The target is a cupin domain-containing protein from Pseudomonadota.

Target sequence: MADKVHIVRAEQTKEFKDTVTHPWNPANVVAGTQLARNVGLERLRVNVVRVPPNGAASVYHTHQTEEEWLYVLEGKGVIEIDDHEYFLSPGDFAGFPAGSAPRQLRNPFSEPLICLQGGENQAVDITDFPRMGKRMYRHGDTVEVYDTADAEEIAPADLDEVVTTSWRRSLARDRG

Starting nanobody, numbered sequentially along the chain: EVQLVESGGGLVQAGGSLRLSCVASGIIVERATLAWYRQPPGNERDWVATIILDMTFYADSVKGRFTVSRDNAKNTLYLQMNSLEPEDTATYYCWDSRRNIWGQGTLVTVSS

Computed backbone of the complex, before any changes:
């Protein structure tokens, strides 16, 4: 019965129905249409987003496992990457390999900024929000957020030594 | 604490000039994306100008008459307003894009 829909028409995106308010920055309201989801893509995110004047598309963030990109369709923008700001105009593309510098797209101009925005949608992703001190883990449909102040860094060599010592103790106990 | 403080507003006759200042603390003006907005009496805030690095952008209504500049030594953003018209009457605000922080504003009144 339900044939797959492969095409989203431009008039379907005009309403920008999917309004998103970021939970950690409620002053920023972003409208958009989920192009990839509407045609059943599961491994890719592709959205048309509208960033209002004085608005921002996201909180300053980076993805540790997913690549992300944007392409400017209309208006002007500023992308902050690793505390440096860059001007964007229609036709400009910005791409972010996994684990690359944190970024945030903003609109300090008078007209709406309209972009294609997308990236990978992997089974697991880690998103860091360095200015908020938070790390988000997404695994399937589960999303968990942790304060990075609670994290303890453990060197891999220390972990390997603990495991190796336990294995040697187990072997010695069996001989005894 | 980040603060933006505007000054330099006042009463001026049409055709005159004023220079507004926005003194910043807690941010480095040289590296910031900053903007000027204005709110005419009884109206919404309107964008006036944005500066990013060495690039400046202006609303059509002020292009050629207004100039944005920085004084990095004083950590101050300026708006030089020339050939003022009664329609330029407004409270002028400085805005920091990164932090979404506004100054308190400075009133400019242009009389005939």
């Amino acid at each position: 019965m339900a044939d797959k829909v492969h095409i989203v028409r431009a008039e379907q995106t005009k309403e920008f129905k999917d309004t998103v308010t970021h939970p950690w920055n409620p002053a920023n309201v972003v409208a958009g249409t989920q192009l990839a989801r509407n045609v059943g893509l599961e491994r890719l995110r592709v959205n048309v987003v509208r960033v209002p004047p004085n608005g921002a598309a996201s909180v300053y963030h980076t993805h540790q496992t997913e690549e992300e990109w944007l392409y400017v369709l209309e208006g002007k923008g500023v992308i902050e990457i690793d505390d440096h700001e860059y001007f964007l105009s229609p036709g400009d593309f910005a791409g972010f390999p996994a684990g690359s510098a944190p970024r945030q797209l903003r609109n300090p101009f008078s007209e709406p900024l309209i972009c294609l925005q997308g990236g990978e949608n992997q089974a697991v992703d880690i998103t860091d929000f360095p200015r908020m001190g938070k790390r988000m883990y997404r695994h399937g449909d589960t999303v968990e957020v942790y304060d990075t102040a609670d994290a303890e860094e453990i060197a891999p060599a220390d972990l390997d030594e603990v495991v190796t010592t336990s294995w040697r103790r187990s072997l010695a106990r069996d001989r005894g | 604490e980040v603060q933006l403080v505007e000054s330099g507003g006042g009463l001026v006759q049409a055709g005159g000039s004023l220079r507004l200042s926005c003194v910043a603390s807690g941010i480095i003006v040289e590296r910031a994306t900053l903007a000027w907005y204005r709110q005419p009496p009884g109206n919404e805030r309107d964008w006036v100008a944005t500066i990013i690095l060495d690039m400046t952008f202006y609303a059509d209504s002020v292009k050629g008459r207004f100039t944005v500049s920085r004084d990095n030594a004083k950590n101050t953003l300026y708006l030089q307003m020339n050939s003022l018209e009664p329609e330029d009457t407004a409270t002028y605000y400085c805005w920091d894009s990164r932090r979404n922080i506004w100054g308190q504003g400075t009133l400019v009144t242009v009389s005939s």

Every structure and outcome here comes from computation, and no affinity has been measured.

## Round 1: Phe57 and Arg98

We begin with F57Y and R98K. The binder's Phe57, in CDR2, rests against target Lys76, Phe87 and Phe109. Its Arg98, in CDR3, forms salt bridges with target Glu80 and Asp83 and lies against Arg106 and Arg131.

The pair is predicted to be very harmful, so the starting design remains the parent, our best design so far. The variant cannot be placed reliably on the target. Tyrosine adds a hydroxyl to a largely nonpolar contact, and lysine lacks arginine's broad hydrogen-bonding head. Either could be responsible.

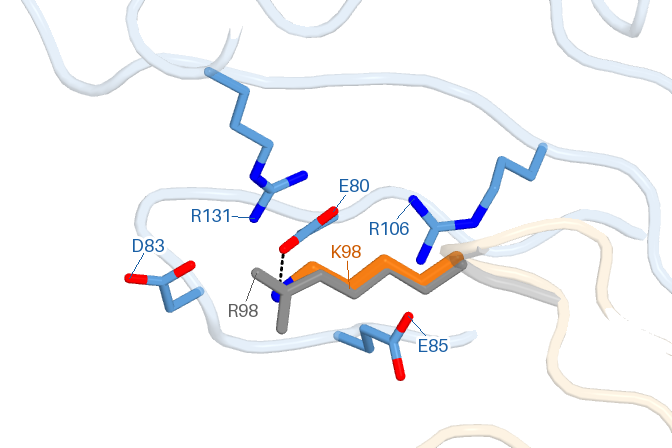
R98K near target Glu80, Asp83, Glu85, Arg106 and Arg131, with the old side chain gray, the new one orange and the target's residues blue. Each close-up shows one of several predicted models, with close polar atoms joined by dashes; a bond that most other predictions lack is treated as absent in the text.

## Round 2: Ile52, Leu53 and Arg98

Next come I52R, L53F and R98K. In the binder's CDR2, Ile52 sits against target Val78, Glu85, Tyr86 and Phe87, while Leu53 only grazes Glu85. Arg98 pairs with target Glu80 and Asp83.

This combination is expected to hurt badly, and the parent stays. No dependable complex emerges. A charge at position 52 may suit that mostly hydrophobic patch poorly, but the three replacements cannot be separated.

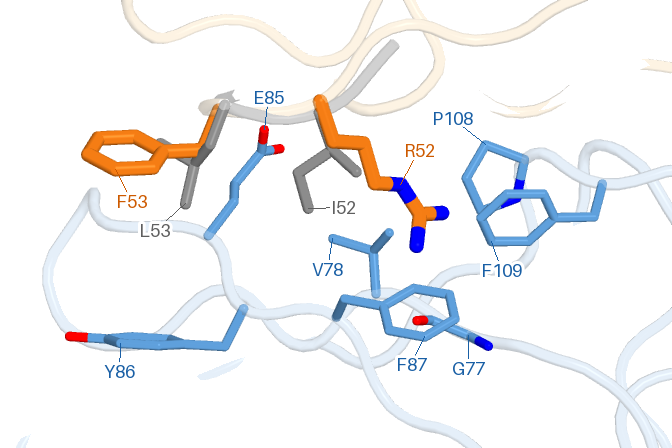
I52R and L53F, laid onto the parent's pose, near target Val78, Glu85, Tyr86 and Phe87.

## Round 3: Arg99

R99N changes a binder CDR3 residue that has no lasting contact with the target.

The replacement is predicted to be beneficial and joins the parent. Asn99 makes no lasting contact either, so contacts do not explain the gain. Perhaps less positive charge helps a loop that approaches target Arg106 and Arg131.

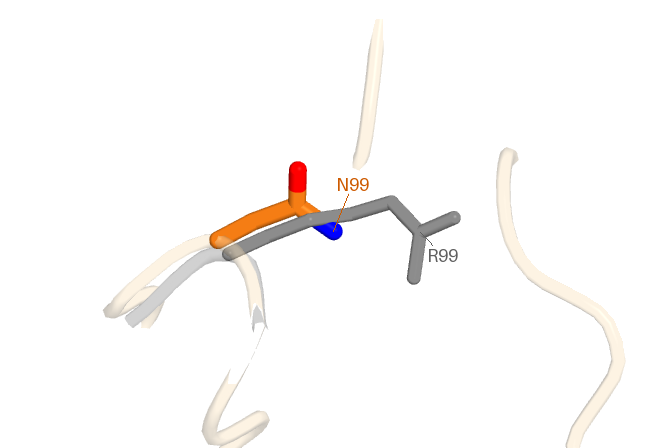
R99N, with no target residue near enough to be drawn.

## Round 4: Ala32, Phe57 and Arg98

Now we combine A32S, F57L and R98Y. The binder's Ala32, in CDR1, brushes target Glu85, and Phe57 meets Lys76, Phe87 and Phe109. In this parent, Arg98 pairs with target Glu80, close to Arg106 and Arg131.

Together they are predicted to be strongly deleterious, and none is kept. The binding arrangement becomes uncertain. Tyrosine cannot form a salt bridge and leucine gives up an aromatic ring, both plausible costs, though we cannot divide the blame.

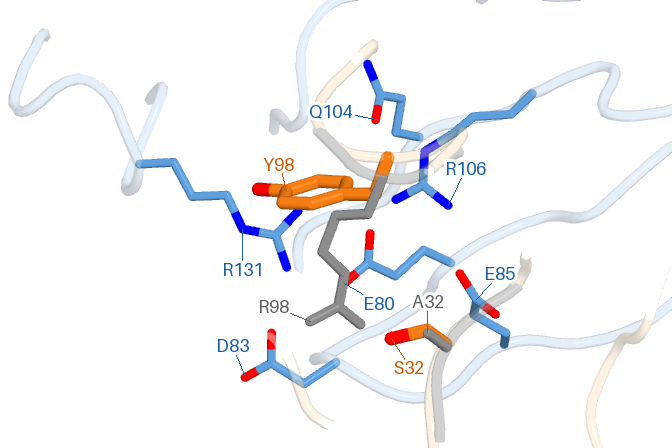
R98Y and A32S, laid onto the parent's pose, near target Glu80, Asp83, Glu85, Arg106 and Arg131.

## Round 5: Ala32 and Leu53

A32K and L53G alter two binder residues at the rim of the interface, each in only light contact with target Glu85.

These are predicted to be very helpful, and both pass into the parent. Lys32 comes just within reach of target Asp83 and Glu85, while Gly53 has no persistent contact. The binder's Ile52 now reaches target Phe109, and Phe57 leaves Lys76. Lysine may complement the acidic rim, and glycine may let CDR2 settle differently. This round cannot credit either alone.

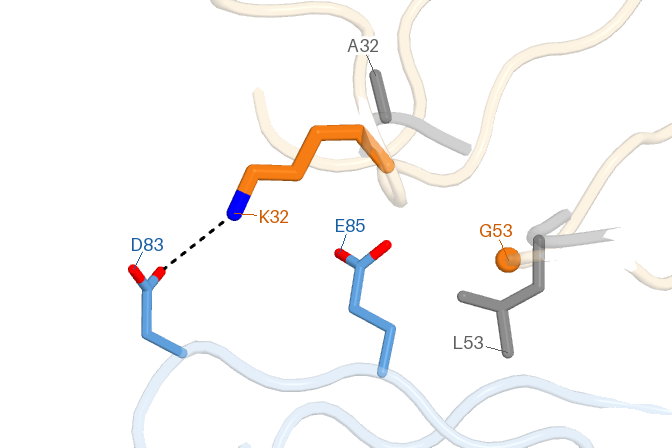
A32K and L53G beside target Asp83 and Glu85.

## Round 6: Phe57, Ser97 and Arg98

Consider F57Y, S97G and R98Y. The binder's Phe57 lies against target Phe87 and Phe109. In CDR3, Ser97 hydrogen-bonds to target Arg106, and Arg98 pairs with Glu80 and Asp83.

We keep the parent, because this set is expected to hurt severely. The prediction offers no trustworthy pose. Removing a hydroxyl and a positive charge probably strips CDR3 of its polar anchors, although Tyr57 may contribute too.

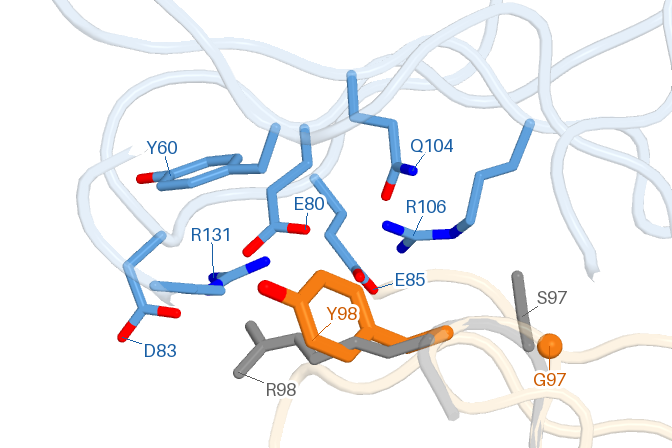
R98Y and S97G, laid onto the parent's pose, near target Glu80, Asp83, Arg106 and Arg131.

## Round 7: Ser97

S97P acts alone on the binder serine that hydrogen-bonds to target Arg106.

Proline here is predicted to be highly harmful and is dropped. Pro97 leans against target Pro108, and the hydrogen bond is gone. The binder's Tyr37 and Trp47 gain hydrogen bonds to the target backbone at Phe109 and Pro108 respectively, and Arg98 settles against Arg106. Those additions apparently do not make up for losing the serine's bond or for constraining the loop.

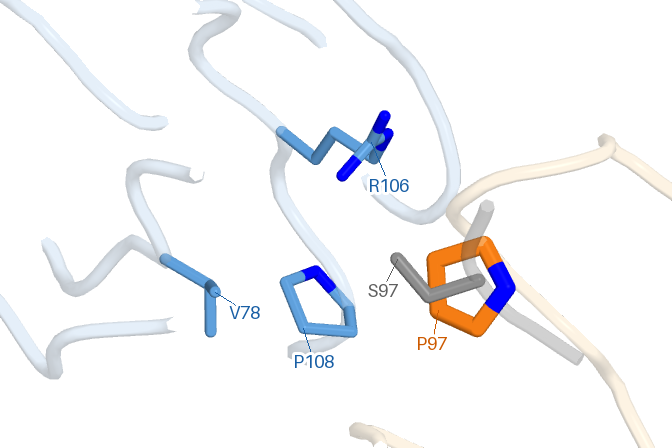
S97P among target Val78, Arg106 and Pro108.

## Round 8: Thr50

With T50R we return to the binder's CDR2. Thr50 hydrogen-bonds to the backbone of target Pro108 and fits against Pro108 and Phe109.

A large loss follows: the replacement is predicted to be deleterious, and the parent keeps threonine. No convincing complex is found. Threonine offers both a hydroxyl and a methyl group in little space, and a long, charged arginine probably cannot fit this target loop in the same way.

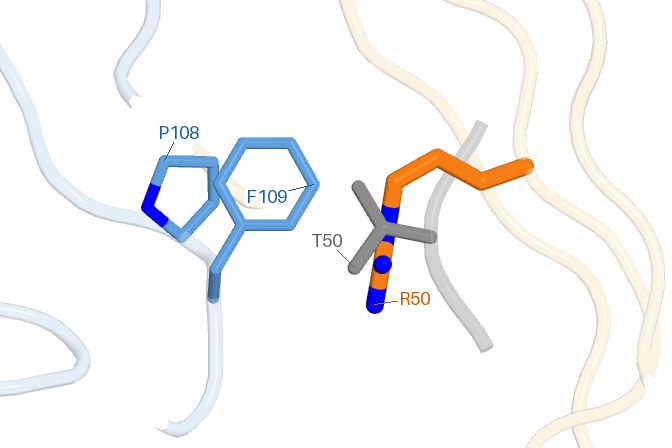
T50R beside target Pro108 and Phe109.

## Round 9: Thr33 and Asn100

Here we make T33K and N100P. The binder's Thr33, in CDR1, hydrogen-bonds to target Glu85 through both backbone and side chain, and touches Pro108. Asn100, in CDR3, skims target Ala27 and Asn54.

The two are expected to hurt greatly and are set aside. The binder's position can no longer be established. Lysine might seem a natural partner for Glu85, but it may be too long for threonine's place. Proline could also distort CDR3.

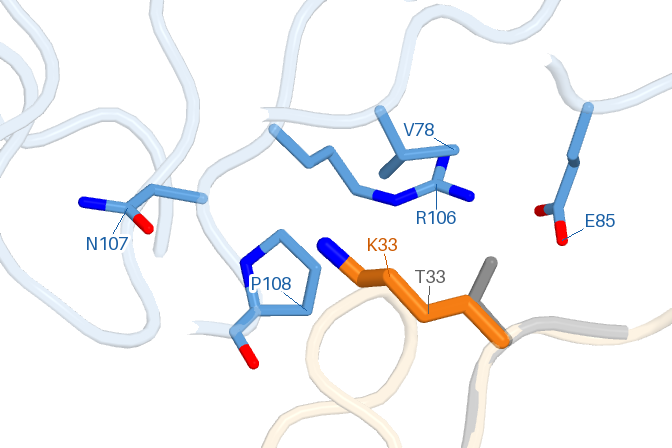
T33K, laid onto the parent's pose, near target Val78, Glu85, Arg106 and Pro108.

## Round 10: Lys32

K32S changes the binder lysine that lightly contacts target Asp83 and Glu85.

Serine is predicted to be harmful, a clear but not drastic setback, so lysine stays. Ser32 grazes only Glu85, and the binder's Arg98 loses its salt bridge to target Asp83. This suggests that Lys32 contributes despite its faint contacts, perhaps through charge attraction or by helping position the neighboring loop.

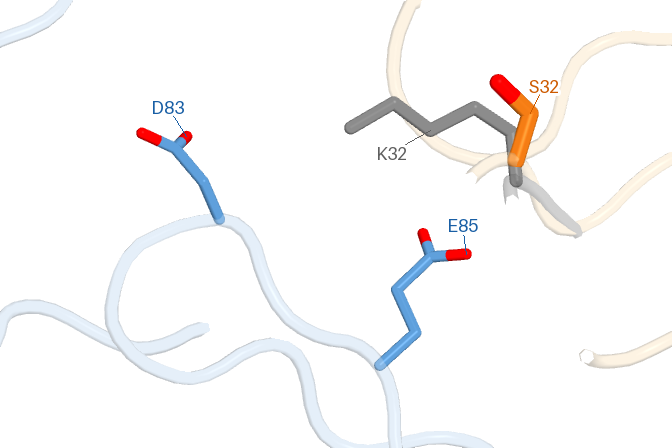
K32S next to target Asp83 and Glu85.

## Round 11: Trp95

W95M replaces the binder's CDR3 tryptophan, which lies against target Asn54 and Pro108.

The parent is unchanged, as methionine is predicted to be severely deleterious. The variant has no well-defined pose. Aromatic rings stack well against proline, and a narrow, flexible methionine probably cannot supply the same broad surface.

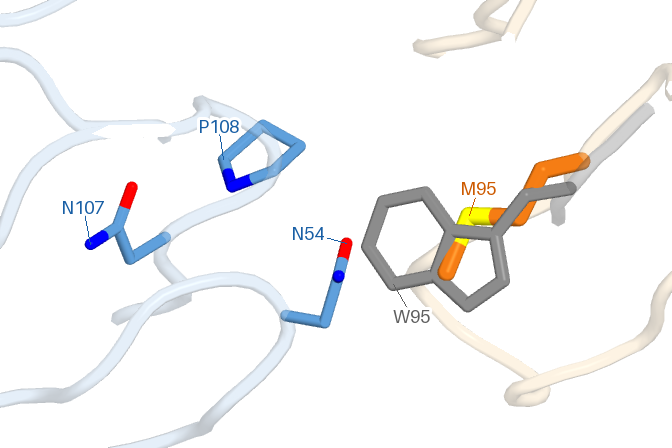
W95M near target Asn54, Asn107 and Pro108.

## Round 12: Thr33 and Ser97

T33S and S97A each trim a small binder side chain. Thr33 hydrogen-bonds to target Glu85 and touches Pro108, while Ser97 hydrogen-bonds to Arg106.

This pairing is expected to hurt a great deal and is not retained. No reliable placement remains. Position 33 loses a methyl group and position 97 a hydroxyl. The latter echoes the hydrogen bond lost with S97P, but either change could matter.

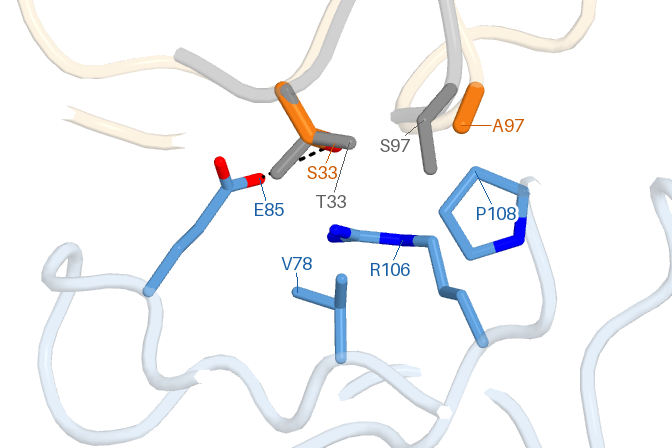
T33S and S97A among target Val78, Glu85, Arg106 and Pro108.

## Round 13: Ile28, Arg31 and Met55

We turn to I28T, R31G and M55L. In the binder's CDR1, Ile28 has no sustained target contact and Arg31 brushes Glu85. Met55, in CDR2, rests on target Phe87.

The trio is expected to help, and all three enter the parent. Thr28 stays clear of the target, Gly31 still brushes Glu85, and Leu55 keeps the contact with Phe87. The binder's Arg98 gains a salt bridge to target Glu85. Removing Arg31 may make room for that pairing, and leucine preserves a nonpolar contact, but no individual contribution is established.

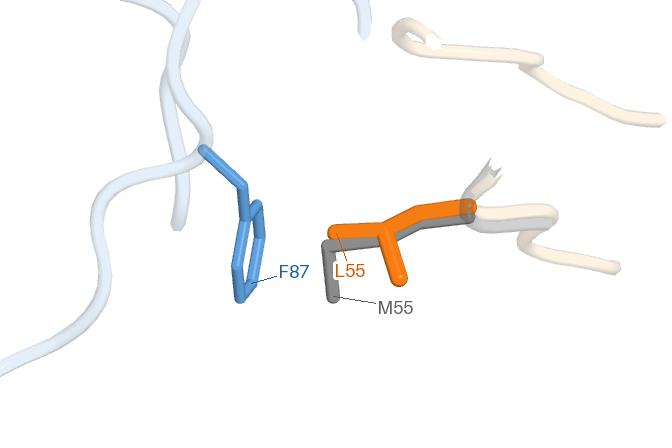
M55L beside target Phe87.

## Round 14: Thr50 and Leu55

T50W and L55Y put aromatic rings into the binder's CDR2. Thr50 hydrogen-bonds to the target's Pro108 backbone and meets Pro108 and Phe109. Leu55 touches target Phe87.

These replacements are predicted to be very harmful, and both are discarded. Trp50 still meets Pro108 and Phe109 but loses the hydrogen bond, and Tyr55 has no stable contact. The binder's Thr33 leaves Pro108, Trp47 leaves Phe109, and Tyr37 loses its hydrogen bond to target Asn54.

The binder's Gly31 does gain a backbone hydrogen bond with target Glu85, and Arg98 lies against Glu80. Still, the added bulk seems to shift the binder off its fit, consistent with arginine's effect at position 50.

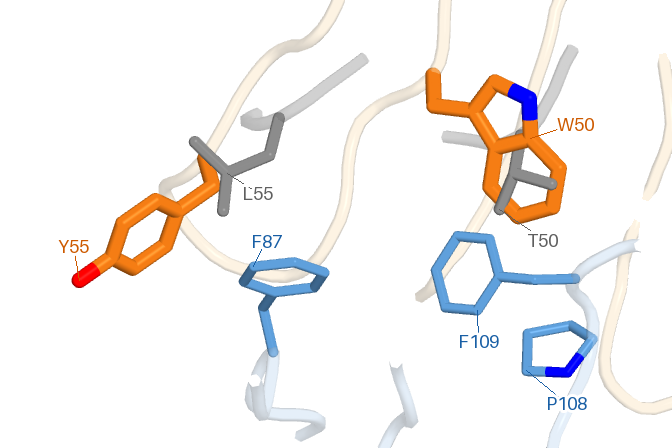
T50W and L55Y near target Phe87, Pro108 and Phe109.

## Round 15: Glu30, Lys32 and Ile52

Now take E30R, K32R and I52L. The binder's Glu30, in CDR1, has no regular target contact, and Lys32 grazes Glu85. Ile52 nestles against target Val78, Phe87 and Phe109.

All three are left behind, since the set is predicted to be strongly deleterious. Arg30 makes no lasting contact, and Arg32 still grazes Glu85. Leu52 keeps Val78 and Phe87 but trades Phe109 for Glu85. The binder's Phe57 regains target Lys76, and Arg98 lies against Arg106. Leucine's different branching may fit less well, but these modest shifts do not clearly explain so large a loss.

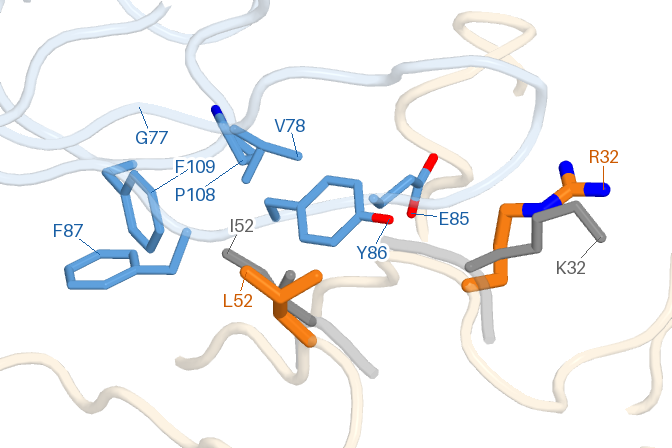
I52L and K32R near target Val78, Glu85, Phe87 and Phe109.

## Round 16: Thr33

T33P replaces the binder threonine that touches target Pro108 and hydrogen-bonds to Glu85 through backbone and side chain.

It is expected to hurt sharply, and threonine stays. The complex cannot be modelled with confidence. Proline has neither a backbone NH nor a hydroxyl, so it probably cannot maintain the attachment to Glu85.

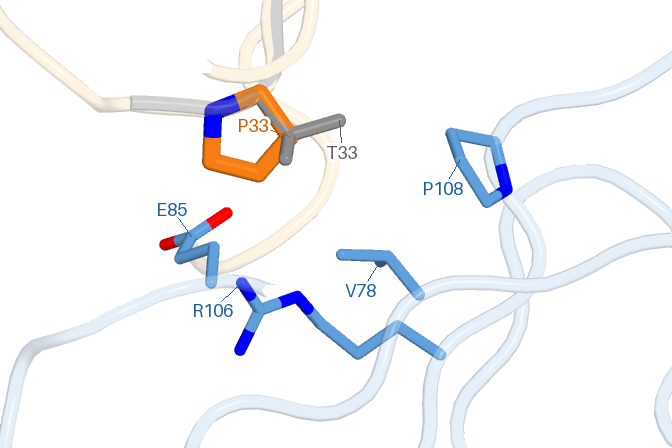
T33P, laid onto the parent's pose, near target Val78, Glu85, Arg106 and Pro108.

## The resulting design

The best design is the parent from round 13, carrying I28T, R31G, A32K, L53G, M55L and R99N. It is predicted to be far better than the start, with a confidently modelled interface.

Final sequence: EVQLVESGGGLVQAGGSLRLSCVASGITVEGKTLAWYRQPPGNERDWVATIIGDLTFYADSVKGRFTVSRDNAKNTLYLQMNSLEPEDTATYYCWDSRNNIWGQGTLVTVSS

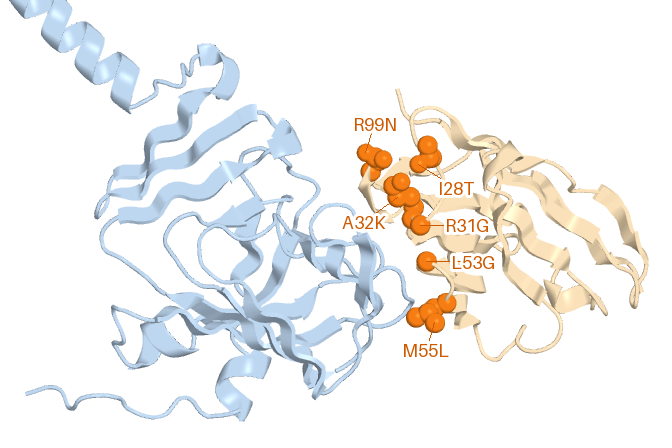
The whole final complex, with the target pale blue, the binder pale orange and side chains that differ from the start as orange spheres.

## What this target wants

The predictions favor a close fit around the target's Pro108 and Phe109 loop. The binder supplies a small hydrogen-bonding Thr50 and a broad aromatic Trp95, with framework Trp47 alongside and Tyr37 and Trp102 meeting target Asn54. Nonpolar Ile52, Leu55 and Phe57 together cover the patch formed by target Val78, Phe87 and Phe109.

For the polar side, they favor binder Thr33 bonding to target Glu85, Ser97 bonding to Arg106, and Arg98 pairing with Glu80, Asp83 and Glu85. Lys32 is preferred to serine beside that acidic rim. Positions 52, 57 and 98 change only in company, so their individual requirements are less certain.

The predictions argue against proline at binder position 33 or 97, bulk at 50, and methionine in place of the ring at 95. They favor keeping the small hydrogen-bonding residues and the aromatic core intact, and seeking gains mostly around the edges of the interface.